The binder covers a patch of a bacterial translation elongation factor-like protein where a strand with aromatic side chains runs into a loop, beside a cluster of lysines and an arginine.

Target: MEIFLGKIKNFYAHIPAIIVELEENLKIGDKIVVKKKNGEERFKQVVESMEIERKKIQEAKAGSEVAILVIGKAKKDDLVYKIIE

Starting minibinder: MKNKKFKLTDRIVDEEGFITLTFEAEGETIEYLFQSDNDVSEEEKEFNFEILKEAIKKGALTIEELEEIYEEAGGGSEYFEKLYERVKKELQ

Every structure here, and every verdict on whether binding rises, falls or holds, comes from computation rather than measurement. All mutations are in the binder, and each trial modifies the parent, the best design so far.

Problem 1. Loop residue S41 rests against target Y12. If built, would S41P outbind the parent?

Solution. Most likely, yes, and it becomes the parent. Proline touches both target N10 and Y12; its ring probably adds packing surface and stiffens the loop.

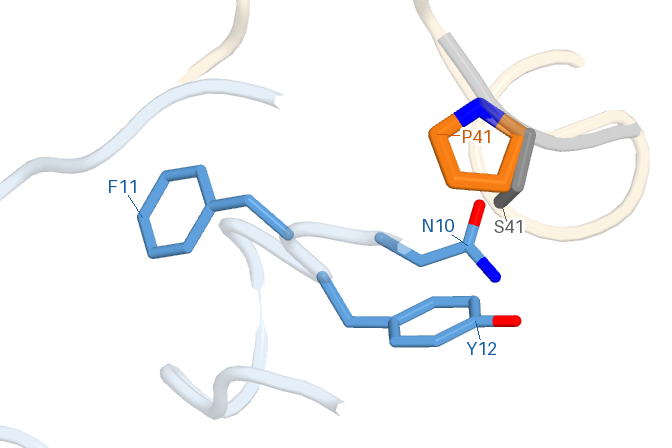
S41P beside target N10, F11 and Y12, with the old side chain gray, the new orange and target residues blue. Dashes in these pictures mark polar contacts in a single prediction; the text goes by what most predictions agree on, which may be fewer bonds.

Problem 2. F18, in strand 2, contacts target F11, K73, A74 and K75, while F34 grazes target A13. P41 meets target N10 and Y12, and helix 1's E44 hydrogen-bonds to target A13 and H14. Is F18V+F34L+P41I+E44W beneficial, detrimental or neutral?

Solution. Highly detrimental, as predicted. No reliable complex emerges. Losing F18's ring or E44's hydrogen bonds could explain this, but neither is isolated.

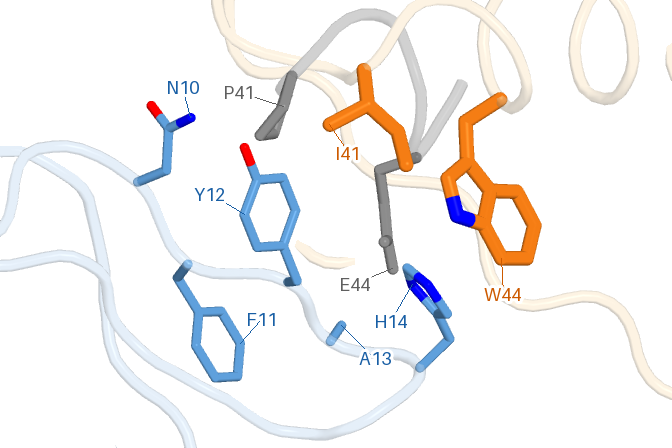
E44W and P41I near target N10 through H14.

Problem 3. F18, F34 and P41 sit as before, and F47, in helix 1, leans on target H14. Would you keep F18Y+F34N+P41S+F47L?

Solution. Drop it; predicted binding suffers badly, with no trustworthy pose. Beyond undoing the proline, it adds polar groups at two hydrophobic positions, which may be costly to bury.

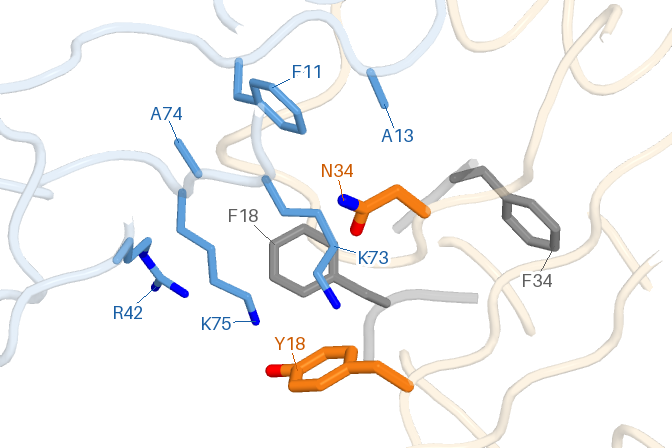
F18Y and F34N, overlaid on the parent's pose, near target F11, A13 and K73 through K75.

Problem 4. A25, in strand 2, has no steady target contact, unlike F18, P41 and E44. Should F18W+A25L+P41S+E44S leave binding intact?

Solution. No, it is predicted to become much worse, and the binder's placement is uncertain. Tryptophan may crowd F18's site, while serine is probably too short to make E44's hydrogen bonds.

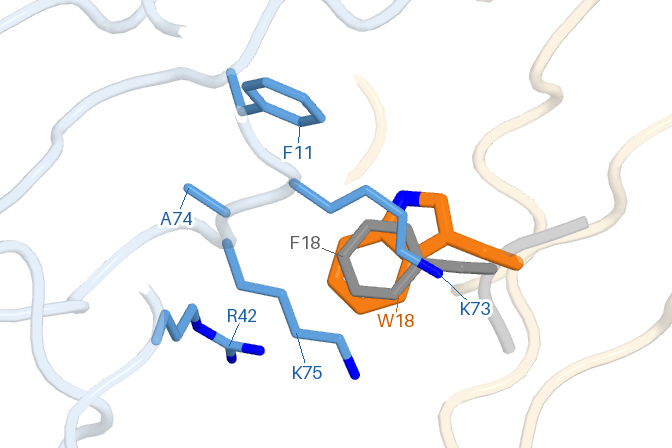
F18W near target F11, R42 and K73 through K75.

Problem 5. E54, in helix 1, makes no lasting target contact. Which way does E54D shift affinity?

Solution. Neither way; affinity is likely unchanged, and the parent stays. Aspartate preserves the charge and also stays clear of the target.

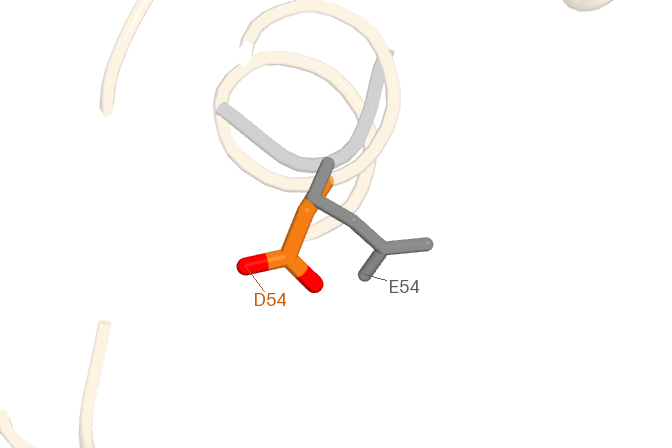
E54D, with no target residue close enough to draw.

Problem 6. I12, in strand 1, lies off the interface; P41 touches target N10 and Y12, and F47 target H14. Does I12K+P41S+F47E weaken or strengthen association?

Solution. It weakens it in the model. S41 only skims target N10 and Y12, E47 still reaches target H14, and binder E44 stops packing against target A13. Removing the proline probably contributes, given trial 1.

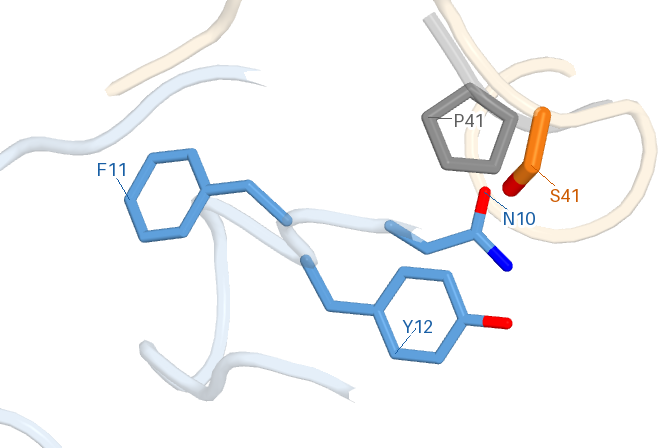
P41S beside target N10, F11 and Y12.

Problem 7. F47 lies against target H14. Would F47Y beat the parent?

Solution. Probably not; they would be even, so the parent stands. Tyrosine keeps that contact, presumably through the same ring, and binder Q35 settles against target F11 without evident benefit.

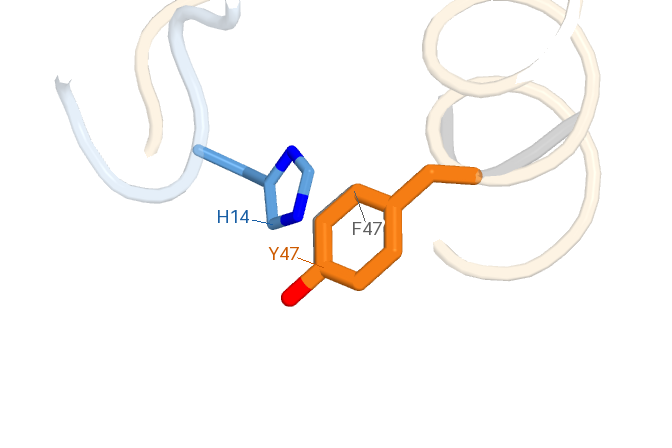
F47Y beside target H14.

Problem 8. Loop residue E16 forms salt bridges with target K36 and R42 and hydrogen-bonds through backbone to target K75. In strand 3, L33 contacts target F11, A13 and K73, and Q35 brushes target F11 and A74. F18 sits as before. Choose a label for E16T+F18L+L33F+Q35V.

Solution. Strongly detrimental in the prediction, leaving no dependable pose. Threonine cannot form salt bridges, and the hydrophobic contact is reshaped too, so several causes are plausible.

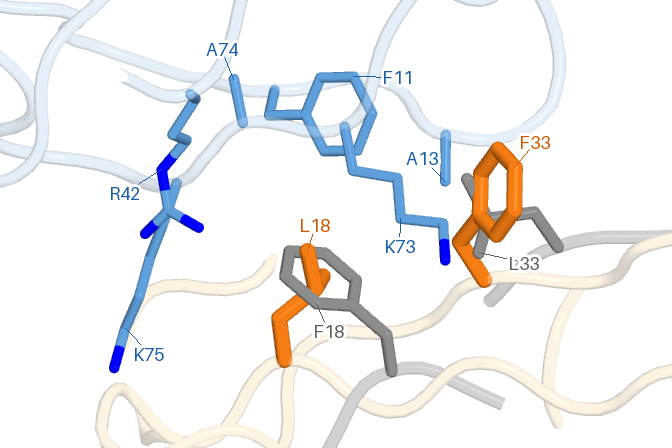
F18L and L33F near target F11, A13, R42 and K73 through K75.

Problem 9. L33 touches target F11, A13 and K73, and loop residue D37 pairs with target K75. F34 and helix 1's E43 graze target A13 and Y12, respectively. Keep or drop L33F+F34L+D37N+E43D?

Solution. Drop it; modelled binding falls sharply. F33 retains only target K73, L34 loses contact, and N37 and D43 merely brush their partners. Binder D14 loses its salt bridge to target K73, and F18 leaves target F11. New contacts from binder T20 to target K73 and Q35 to target F11 apparently cannot offset two lost salt bridges and poorer packing.

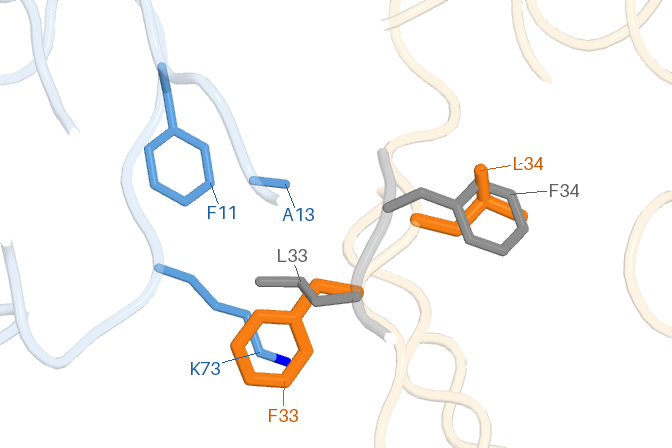
L33F and F34L near target F11, A13 and K73.

Problem 10. L33 and, lightly, Q35 touch target F11; P41 meets target Y12, and F47 target H14. Should I expect L33V+Q35A+P41R+F47L to change binding?

Solution. Yes, expect it to worsen greatly; no convincing complex forms. Three side chains shrink, perhaps thinning the packing, and arginine adds positive charge near an already basic surface.

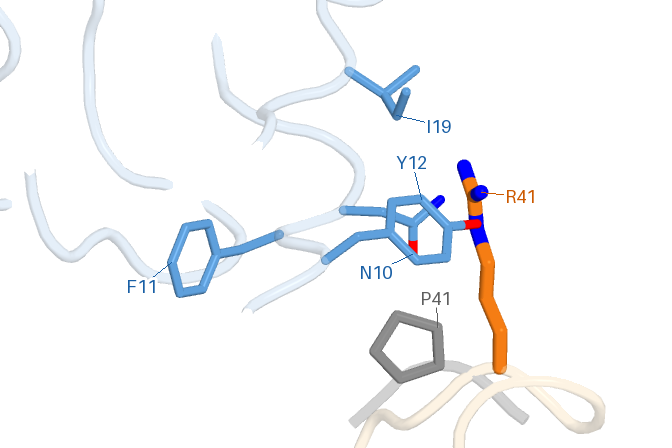
P41R, overlaid on the parent's pose, near target N10, F11, Y12 and I19.

Problem 11. E16 pairs with target K36 and R42. Predict how E16Q shifts affinity.

Solution. Downward; affinity likely drops steeply, and the pose becomes unreliable. Glutamine is nearly glutamate's shape but neutral, so this single mutation suggests the charge itself matters.

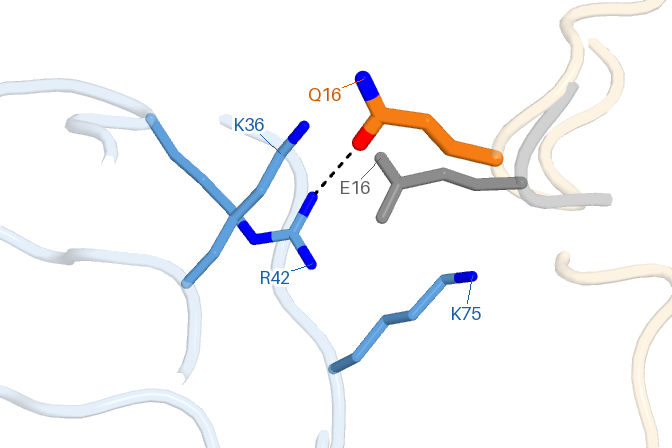
E16Q near target K36, R42 and K75.

Problem 12. E43 brushes target Y12 and F47 contacts target H14; K45 in helix 1 and Y84 in helix 3 have no steady partner on the target. Does E43D+K45R+F47Y+Y84L weaken or strengthen association?

Solution. It is predicted to strengthen it, and all four mutations carry forward. D43 packs against and hydrogen-bonds to target Y12, Y47 keeps target H14, and R45 and L84 remain off the interface. Binder E16 gains packing with target K75, while L33 loses target F11 and E44 its packing with target A13. The shorter acid may suit target Y12, though E43D is never tested alone.

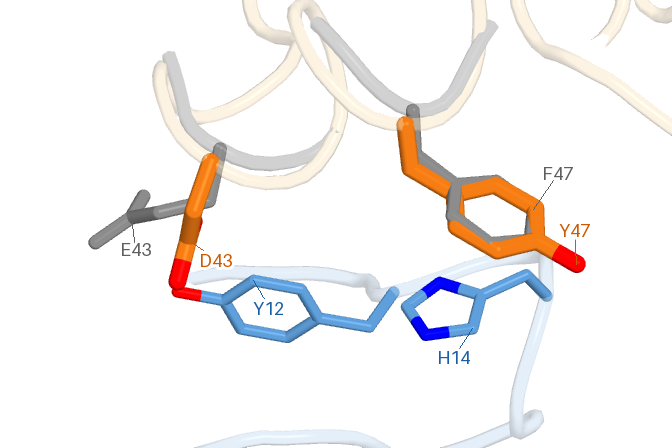
E43D and F47Y beside target Y12 and H14.

Problem 13. Loop residue D14 pairs with target K73, E44 hydrogen-bonds to target A13 and H14, and Y47 touches target H14. Would D14Q+E44R+Y47F outbind the parent?

Solution. Probably not; it would fall far short, with no credible pose. Phenylalanine and tyrosine were equivalent in trial 7, so suspicion falls on the two lost acids. Arginine cannot replace glutamate as a hydrogen-bond acceptor.

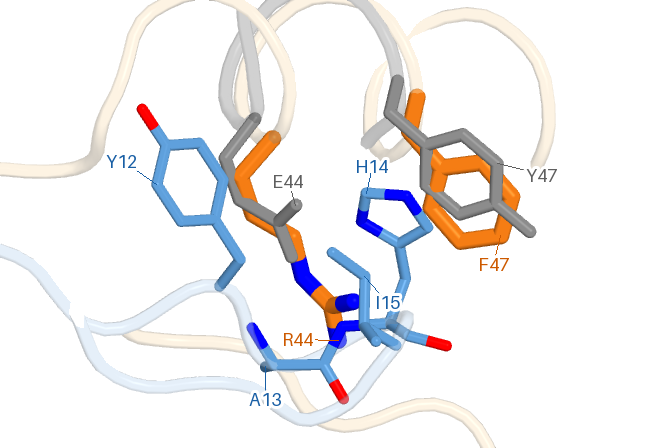
E44R and Y47F, overlaid on the parent's pose, near target Y12 through I15.

Problem 14. F18 and L33 both contact target K73, and E44 grips the target's A13 and H14 backbone. Choose a label for F18G+L33P+E44D.

Solution. Severely detrimental, by prediction; the binder cannot be placed with confidence. Glycine removes the ring, proline may disrupt strand 3, and aspartate may lack the reach.

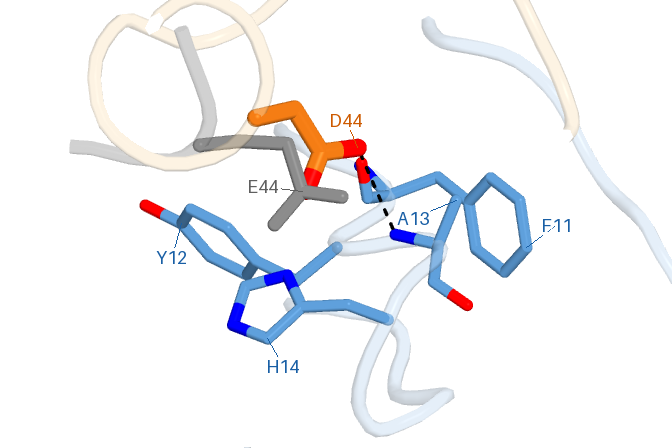
E44D near target F11 through H14.

Problem 15. V13 in strand 1, I30 in strand 3 and I51 in helix 1 all lack steady target contacts. Would you keep V13P+I30L+I51F?

Solution. Keep it; predicted binding improves, making this the parent. None of the new residues steadily touches the target. Binder L33 regains target F11 and E44 regains packing with target A13, but F18 loses target A74 and D43 its hydrogen bond and packing with target Y12. These exchanges do not clearly explain the gain; the binder's own shape may have adjusted.

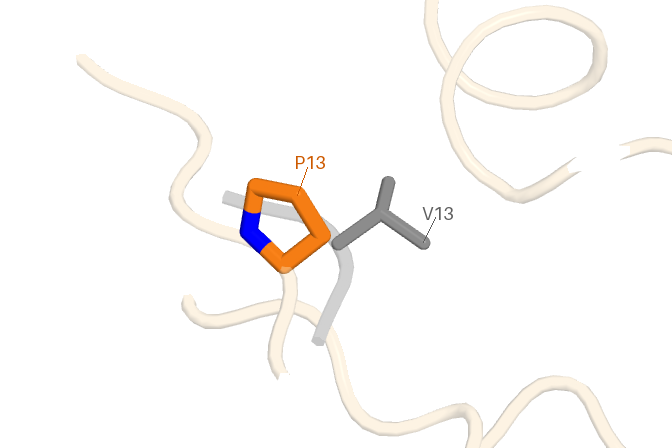
V13P, with no target residue close enough to draw.

Problem 16. L33 contacts target F11, A13 and K73, D43 grazes target Y12, and Y47 meets target H14. Should L33I+D43G+Y47F leave binding intact?

Solution. No, a large loss is predicted. I33 only skims target A13 and K73, while G43 and F47 keep their predecessors' contacts. Isoleucine's earlier branching may fit poorly, although glycine could also loosen helix 1.

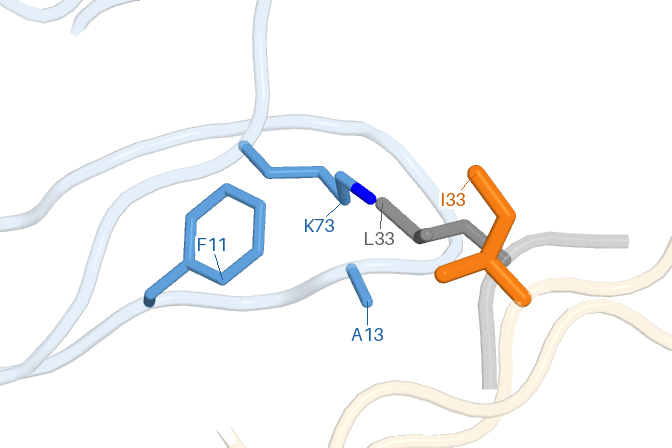
L33I near target F11, A13 and K73.

The best design comes from trial 15 and carries V13P+I30L+S41P+E43D+K45R+F47Y+I51F+Y84L. It is predicted to bind far better than the start, with a confidently modelled interface.

Final sequence: MKNKKFKLTDRIPDEEGFITLTFEAEGETLEYLFQSDNDVPEDEREYNFEFLKEAIKKGALTIEELEEIYEEAGGGSEYFEKLLERVKKELQ

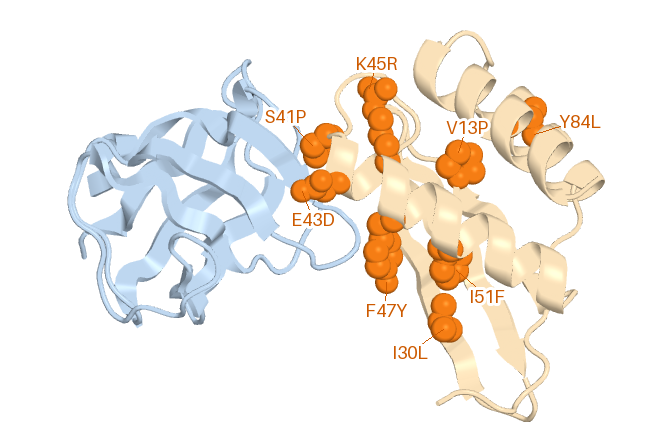
The final complex, with the target pale blue, the binder pale orange and side chains that differ from the start as orange spheres.

The predictions favor acids facing the target's basic residues: binder D14 for target K73, D37 for target K75 and, best supported, E16 for target R42. Binder D39 also rests against target K76. They favor F18 and L33 against target F11 and K73, proline at binder 41 against target N10 and Y12, and E44 hydrogen-bonding to target A13 and H14. Either phenylalanine or tyrosine at binder 47 suits target H14.

Above all, the predictions argue against neutralizing binder E16. Every variant replacing binder F18, L33 or E44 also fares far worse, even with similar side chains, though those mutations always come with others and their individual costs remain uncertain.